Researcher: The target is a DUF4806 domain-containing protein from Psylliodes chrysocephalus, possibly just one domain of it: MYKRKRSSTWYRRVKRETEQFVFDQIPITTPDGLAYIESLIAEKTSFNLLLTDFSRLGAANYKELIRRIMRQLMTDSVAKLYSVHGHKGKTSFSKTTCFRAVIGAVQIHNRNVTSKDVELVMGQWLAKASERLKKTSLEETNRNGNDLE

The starting binder is a 93-residue minibinder: MDLEEFIQAIIQILAEHKPGEDDEEEIEELKAQLRKRLKGTVNEKEIAKALFNFFKEQGFSDEEAKEVISLTFLLAKGELIKKELKEKKKKKQ

Folding the sequences together gives this model.
């Protein structure tokens, strides 16, 4: 009984530290960062930690949940390099384990949402990444006119 | 990957997260026990098997032992990667 409680605490401490470590790798800011997170979540336990934490993000509906997850997962500088299926010279996001994690996370609490429903919203979000990046760059330029970066 | 550095990272992670308020001597005894169990291992599979036996002796269920080993390996690899990146930065300076 006493050993079982201590072993459970040891396990939970390592699990919590691992969860923090995985989350410290996001948002992904470079393609090398994506490759790194992909290697981490190829392992089932790490994948489930990420998926579970994504599923717990608060949102009004599944579409907003997808957008919150994607903003947490990667910057627009990375997002602009991807499309779901790799059209127009972009890299396919659908081939990544991160893609599977997003779909799984959404479906945990939105059981009627299909993989195709998630793909559509994700694809729209990815497609707008360059536009969002231009908008952010303009806003930073205005801000930096008053402050040092 | 340097297997000895990997083993040392594993031992450090497990010692850091051990429950209870152990003094330095008890922590060093744990580290020594782990070093002894991992002595002569030549790959991740052998390390995992030795650690599984260790955690079963500590009262872990089969599932908890397997999962804590997987998680510890991930943390240890992450620390080695961070160390390698620091060394590359230092050489470029």
């Amino acid at each position: 009984m006493y050993k079982r409680k201590r072993s459970s605490t040891w396990y939970r401490r390592v699990k919590r530290e691992t969860e923090q470590f995985v989350f410290d790798q996001i948002p992904i800011t470079t393609p090398d960062g994506l490759a790194y997170i992909e290697s981490l979540i190829a392992e089932k336990t790490s994948f489930n930690l990420l998926l579970t934490d994504f599923s717990r993000l608060g949102a009004a509906n599944y579409k907003e949940l997808i957008r919150r997850i994607m903003r947490q997962l990667m910057t627009d500088s990375v997002a602009k390099l991807y499309s779901v299926h790799g059209h127009k010279g972009k890299t396919s996001f659908s081939k990544t384990t991160c893609f599977r994690a997003v779909i799984g996370a959404v479906q945990i609490h939105n059981r009627n949402v299909t993989s195709k429903d998630v793909e559509l919203v994700m694809g729209q979000w990815l497609a707008k990444a360059s536009e969002r990046l231009k908008k952010t760059s303009l806003e930073e330029t205005n801000r930096n006119g008053n402050d040092l970066e | 990957m340097d297997l000895e550095e990997f083993i040392q990272a594993i031992i450090q992670i497990l010692a850091e997260h051990k429950p209870g308020e152990d003094d330095e001597e008890e922590i060093e005894e744990l580290k020594a026990q782990l070093r002894k169990r991992l002595k002569g291992t030549v790959n991740e599979k052998e390390i995992a098997k030795a650690l599984f036996n260790f955690f079963k002796e500590q009262g872990f269920s089969d599932e908890e032992a397997k999962e804590v080993i997987s998680l510890t390996f991930l943390l240890a690899k992450g620390e080695l990667i961070k160390k390698e990146l620091k060394e590359k930065k230092k050489k470029k300076q």

Where do they meet?

Modeller: The target offers a helical stretch carrying S7, W10, Y11, V14, T18 and F21, and further helical surface around Y36, L40 and T45. The binder's first three helices and their loops gather around W10, while helix 4 runs from Y11 to Y36. Every structure and outcome here is a computed prediction, with no laboratory measurement behind it.

Researcher: What does F60L+L71Y do to the starting binder?

Modeller: It scores above the start and becomes the incumbent. In helix 4, Y71 lies against the target's K15, T18 and T45, as leucine did, and its broad ring may cover them better. Loop residue L60 keeps the target's S7 but gives up W10 and Y11. The changes come together, so neither earns the credit alone.

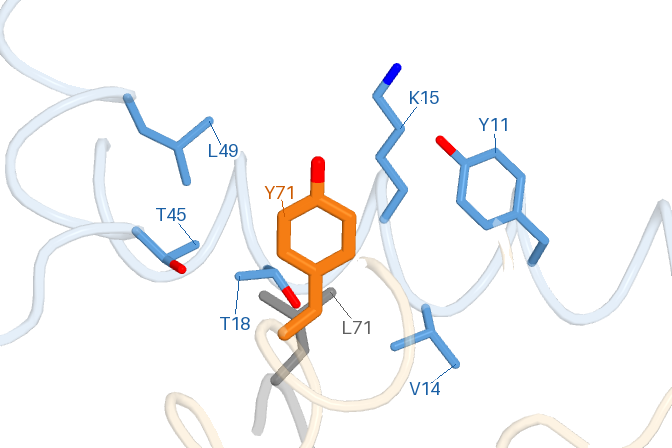
L71Y near the target's K15, T18 and T45, with the old side chain gray, the new one orange and target residues blue. In every panel, a dashed line is a polar contact in that particular model; the text follows the consensus of the predictions, so the two can differ.

Researcher: Next is S70N+Y71A+L74V+K82F, all in helix 4.

Modeller: Predicted binding is essentially unchanged, so the incumbent stays. A71 keeps the target's T18 and meets V14, but loses K15 and T45. V74 trades the target's L40 and S46 for F21 and T45, while N70 and F82 keep their predecessors' partners. Gains and losses may be cancelling.

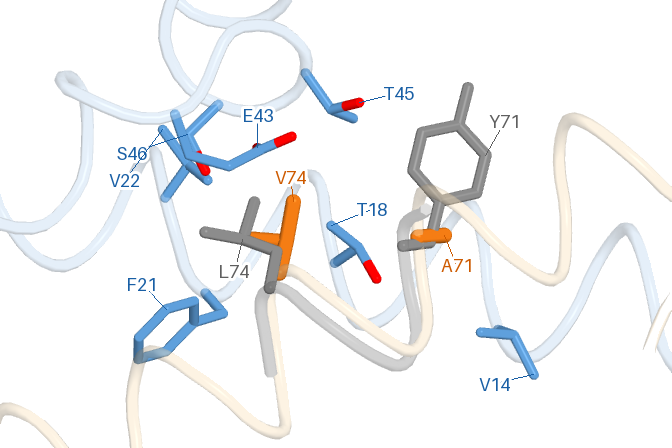
L74V and Y71A with the target's V14, T18, F21 and T45.

Researcher: How about K18Q+L74V?

Modeller: Predicted affinity rises, and both changes are carried forward. Q18, in the loop after helix 1, retains a backbone hydrogen bond to the target's R13 and adds packing on W10. Removing a positive charge beside that arginine could help. V74 leaves the target's L40 and reaches F21 and T45 while keeping T18 and S46, so a compact branched side chain may suit this spot.

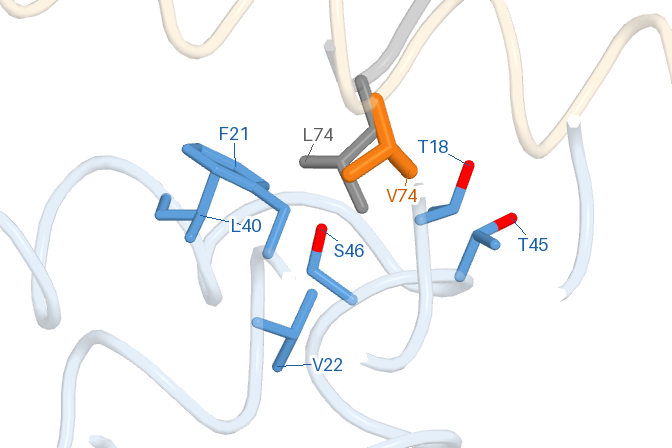
L74V among the target's T18, F21, L40, T45 and S46.

Researcher: And S70P+L75I?

Modeller: This scores level with the incumbent and is not kept. P70 still touches the target's T45, and I75 covers E17, T18 and F21 as leucine does. A few neighbouring contacts slip, but a hydrophobic side chain of the same size seems acceptable at 75.

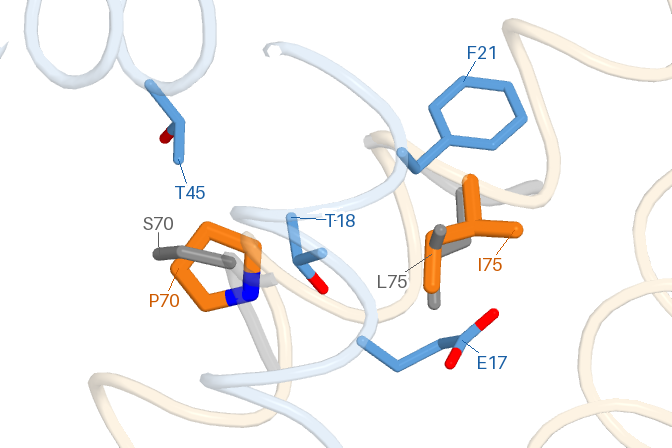
L75I and S70P beside the target's E17, T18, F21 and T45.

Researcher: What happens with Q18K+P19A+V74L+L75M?

Modeller: Predicted binding is greatly reduced. The binder's P19 rests on the target's R6, T9 and W10, with a backbone hydrogen bond to R6, whereas alanine only grazes R13. M75 keeps the same partners. The other changes undo the last accepted pair, so the blame cannot be assigned yet.

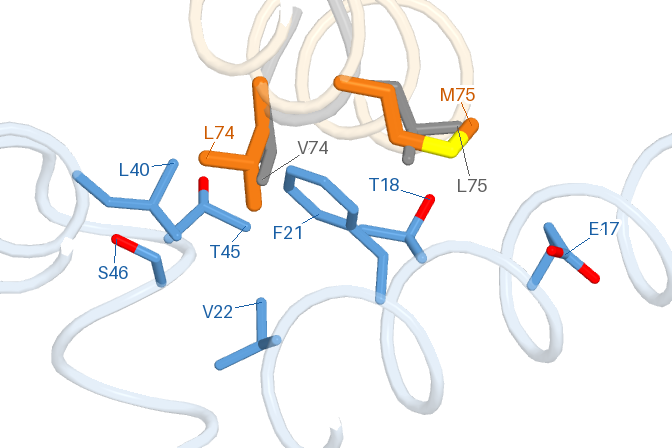
V74L and L75M near the target's E17, T18, F21 and L40.

Researcher: Then P19A+L75I?

Modeller: It scores far below the incumbent. A19 makes a backbone hydrogen bond to the target's R13 but abandons R6, T9 and W10. I75 keeps leucine's contacts and was tolerated earlier, which points to P19A. Proline probably supplies both a packing surface and a rigid loop shape.

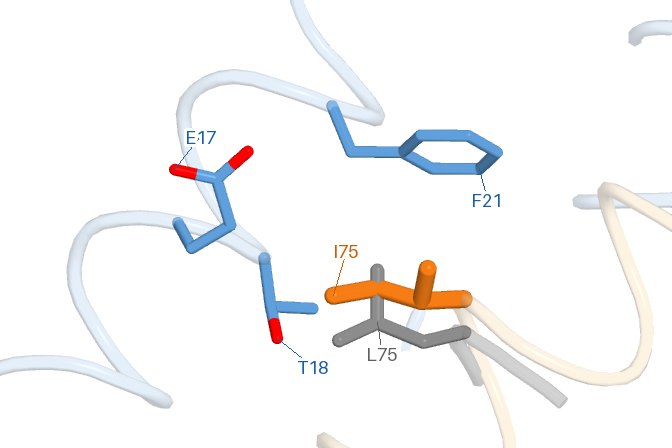
L75I with the target's E17, T18 and F21.

Researcher: What about L30A+Q58E+L60K+I81V?

Modeller: Predicted affinity falls sharply. In helix 2, A30 no longer reaches the target's W10, plausibly leaving a gap beside the ring. E58 in helix 3 loses the backbone hydrogen bond to S7, and K60 shifts from S7 to Y11, bringing positive charge to an already basic target helix. V81 still meets Y36 and S39. Several causes are possible.

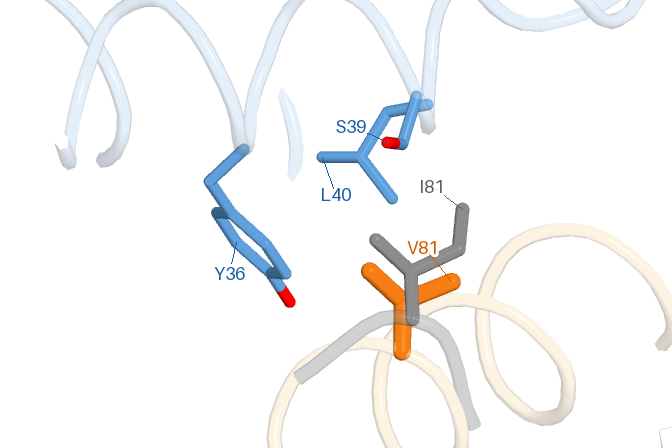
I81V near the target's Y36, S39 and L40.

Researcher: How does L14V+F54Q+Y71F+L75W fare?

Modeller: Far below the incumbent. Polar Q54 in helix 3 loses phenylalanine's contact with the target's W10, and the binder's L30 lets go of it too. In helix 1, V14 packs on W10 but lacks the earlier backbone hydrogen bond. W75 loses the target's T18, while F71 keeps all of tyrosine's contacts. A disrupted pocket around W10 is one likely contributor.

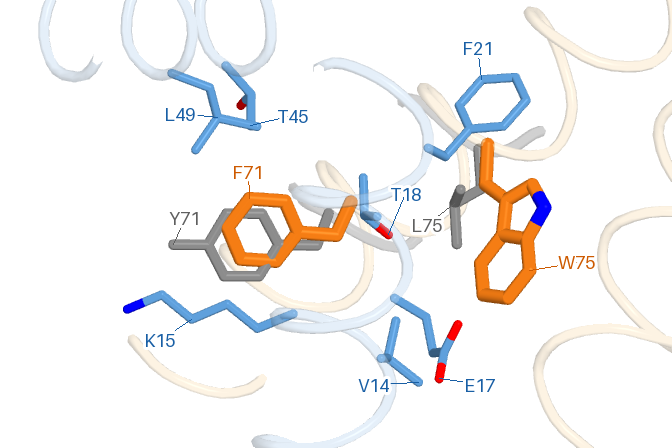
Y71F and L75W with the target's K15, E17, T18, F21 and T45.

Researcher: And F54S+I81A?

Modeller: Predicted binding is much reduced. S54 has no lasting contact with the target, and the backbone hydrogen bonds from the binder's L14 to W10 and Q18 to R13 disappear. In helix 4, A81 keeps the target's Y36 but loses S39. Both polar replacements at 54 give up W10, suggesting that it wants a large nonpolar neighbour, though neither comes alone.

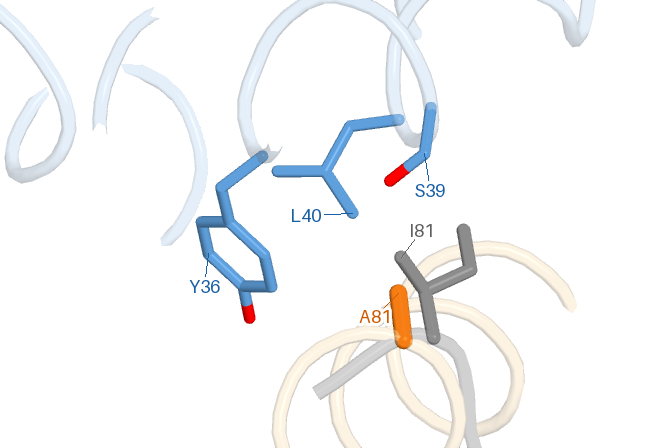
I81A beside the target's Y36, S39 and L40.

Researcher: Next comes P19I+L60E+K77T+G78N.

Modeller: Predicted affinity falls. I19 only brushes the target's R13, so hydrophobic bulk apparently cannot replace proline's shape. E60 stays on S7, and T77 loses a marginal contact with E43. N78 hydrogen-bonds to Y36 and reaches F21, but nearby the binder's V74, I81 and K82 lose contacts, perhaps because it needs more room than glycine.

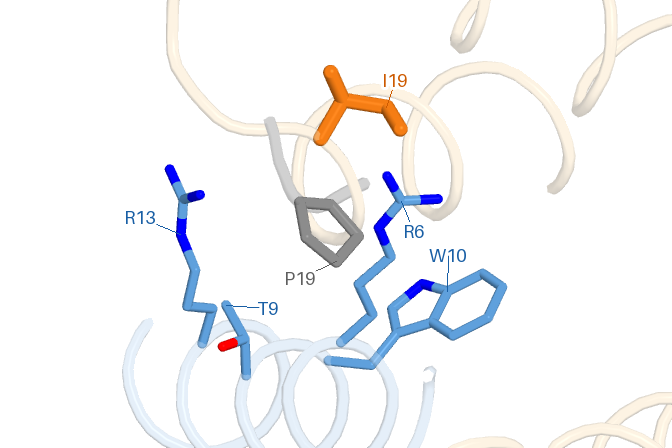
P19I with the target's R6, T9, W10 and R13.

Researcher: What does L14E+S61N give?

Modeller: A large fall in predicted affinity. The binder's E14 still hydrogen-bonds to the target's W10, and loop residue N61 loses only a faint contact with R4. The contacts explain little here, although burying a charge in the nonpolar surroundings of W10 could be costly.

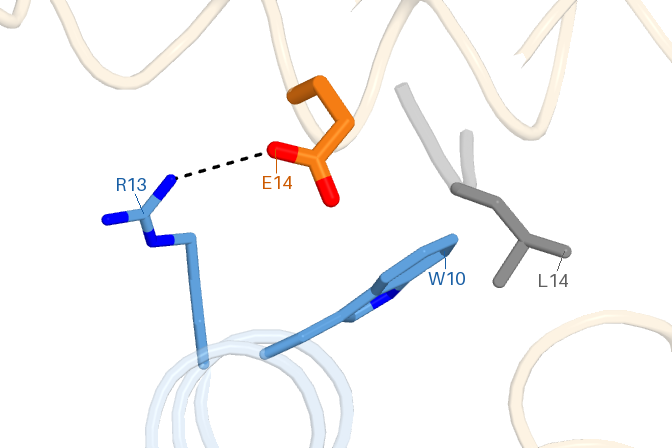
L14E near the target's W10 and R13, with the old binder laid onto the new pose.

Researcher: And L14M+S70N?

Modeller: Predicted binding is about the same, and the incumbent stands. The binder's M14 packs on the target's W10 in place of the backbone hydrogen bond, and N70 stays on T45. A flexible hydrophobic residue close to leucine's size appears acceptable at 14.

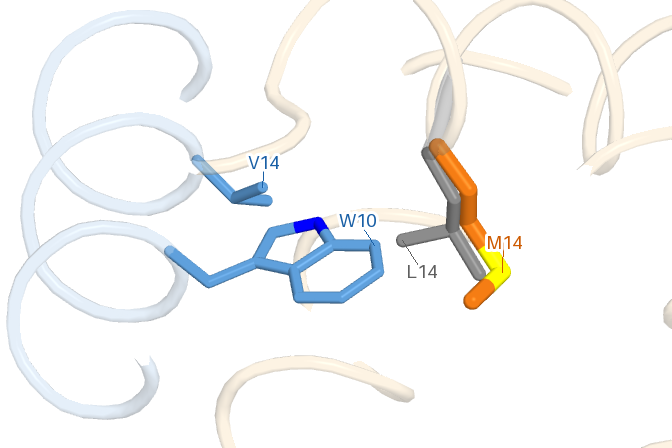
L14M beside the target's W10 and V14.

Researcher: What about Y71A+K89R?

Modeller: This pair scores below the incumbent. R89, late in helix 4, preserves the salt bridge to the target's D32. A71 keeps T18 and gains V14, but gives up K15, T45 and L49, making the missing ring the likelier cause. The earlier level result with Y71A included L74V, which may have offset the loss.

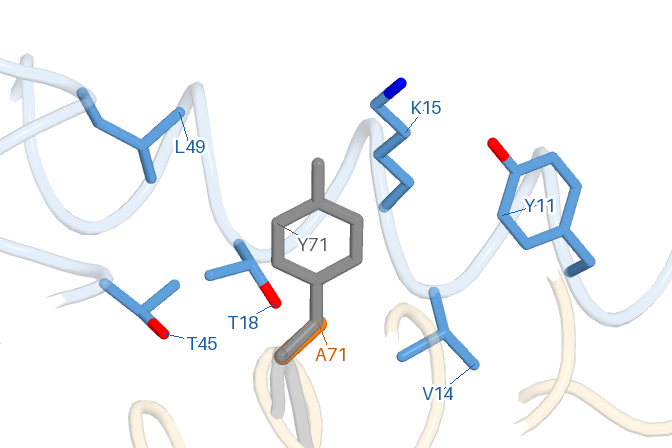
Y71A among the target's V14, K15, T18, T45 and L49.

Researcher: How does Q58E+E64P+E67N+L85M do?

Modeller: Predicted binding is improved, making this the new incumbent. E58 keeps the backbone hydrogen bond to the target's S7 and adds packing on W10, and its negative charge may suit the basic surroundings. P64 and N67 stay against Y11, though they give up a salt bridge to R4 and a hydrogen bond to Y11, respectively. Proline may steady the start of helix 4. M85 adds the target's D32 to Y36, and the binder's Y71 now reaches Y11. No change is isolated, and Q58E also appeared in a much poorer combination.

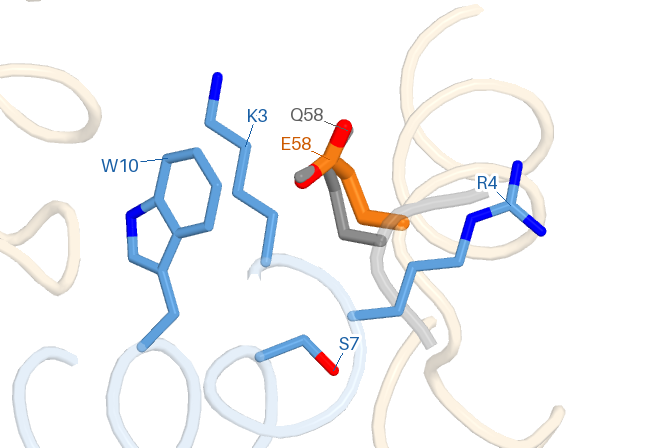
Q58E near the target's K3, R4, S7 and W10.

Researcher: What follows from L14M+E57A+E58Y+V74E?

Modeller: It scores far below the incumbent. The complex cannot be placed with confidence, so the new contacts are unknown. L14M was tolerated before, and the binder's E57 had no stable partner. That leaves suspicion on a bulky ring at 58, beside the target's S7 and W10, and on a charge where valine packed against T18 and F21.

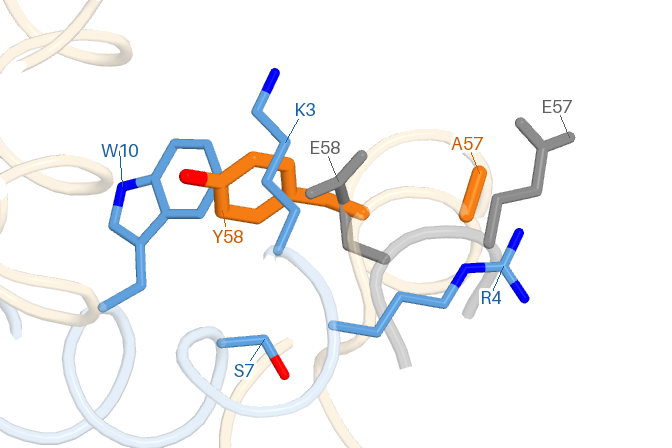
E58Y and E57A near the target's R4, S7 and W10, with the variant laid onto the earlier design's pose.

Researcher: And V74N+I81M?

Modeller: Predicted affinity drops steeply, again without a reliable arrangement of the two chains. The incumbent's V74 sits against the target's T18, F21, T45 and S46, and its I81 against Y36 and S39. Both polar replacements at 74 accompany this uncertainty, suggesting a need for nonpolar packing, though I81M could contribute.

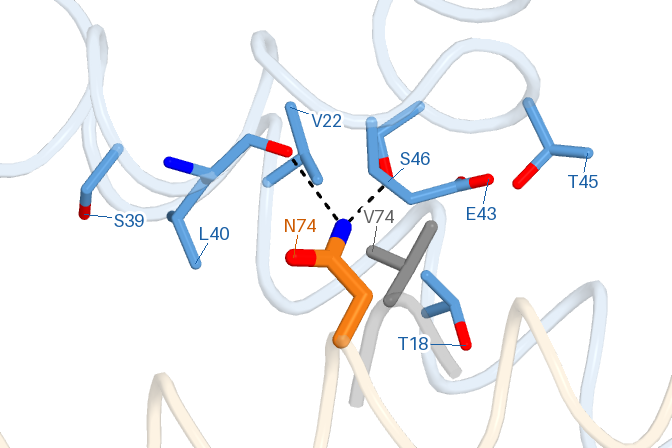
V74N with the target's T18, L40, T45 and S46.

Researcher: What about L75W+M85W?

Modeller: Predicted binding is heavily reduced. W85 adds the target's A35 to D32 and Y36, but W75 again loses T18. The binder's H17 also leaves the target's V14 and E17, and V74 leaves F21. Tryptophan at 75 may be too large and prop the helices apart.

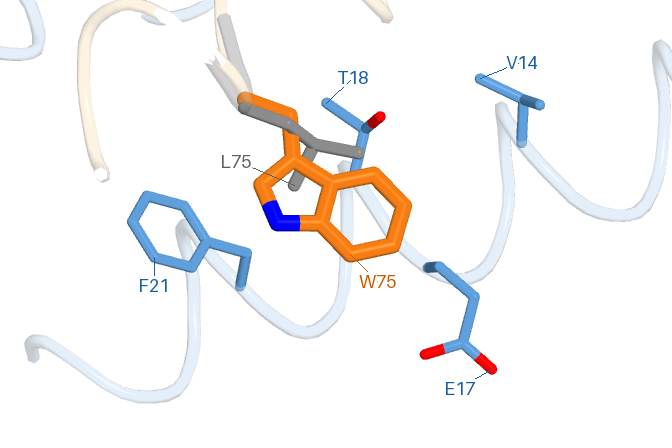
L75W beside the target's V14, E17, T18 and F21.

Researcher: And S70T+Y71L?

Modeller: It scores far below the incumbent. T70 moves from the target's T45 to E43. L71 loses L49 and the backbone hydrogen bond to T18, while the binder's V74 slips off T18 and F21. The ring at 71 may help seat this stretch of helix 4, although S70T could share the blame.

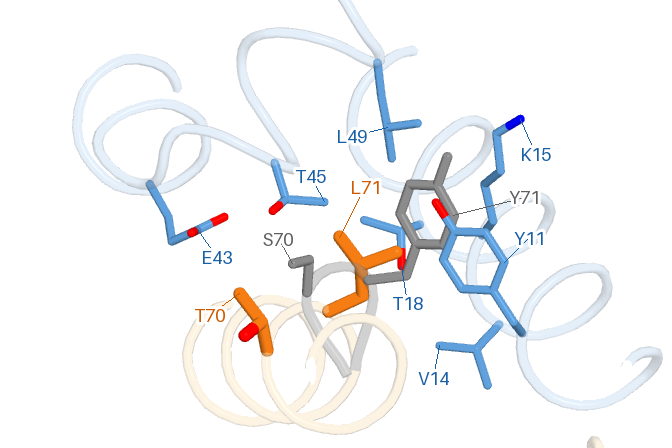
Y71L and S70T with the target's Y11, K15, T18, E43, T45 and L49.

Researcher: That is the last trial. Which design comes out best?

Modeller: The one carrying K18Q+Q58E+F60L+E64P+E67N+L71Y+L74V+L85M, which scores far above the start and has a confidently predicted interface: MDLEEFIQAIIQILAEHQPGEDDEEEIEELKAQLRKRLKGTVNEKEIAKALFNFFKEEGLSDEPAKNVISYTFVLAKGELIKKEMKEKKKKKQ

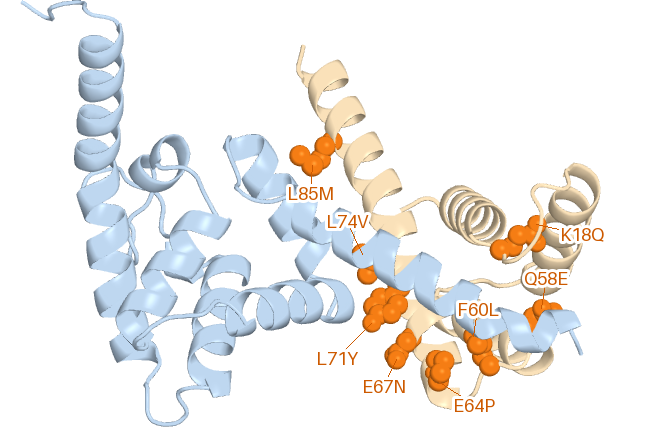
The whole final complex, with the target pale blue, the binder pale orange and side chains that differ from the start as orange spheres.

Researcher: What does this target want from a binder?

Modeller: The predictions favor a nonpolar enclosure for the target's W10, built from the binder's L30, F54 and F55, with leucine or methionine at 14 and proline at 19. The binder's Q18 and E58 line its edge and make backbone hydrogen bonds to the target's R13 and S7.

Along helix 4, they favor tyrosine at 71 to span the target's Y11, K15, T18, T45 and L49, compact valine at 74, and leucine or isoleucine at 75 against T18 and F21. Further along, the binder's G78, I81 and M85 meet the target's Y36, and a positive residue at 89 pairs with D32.

They disfavor replacing P19, shrinking 30, 54 or 71, putting charged or polar side chains at 14, 54 or 74, and crowding 75 with tryptophan. These preferences are inferred from combined changes, so they are firmest where different trials agree.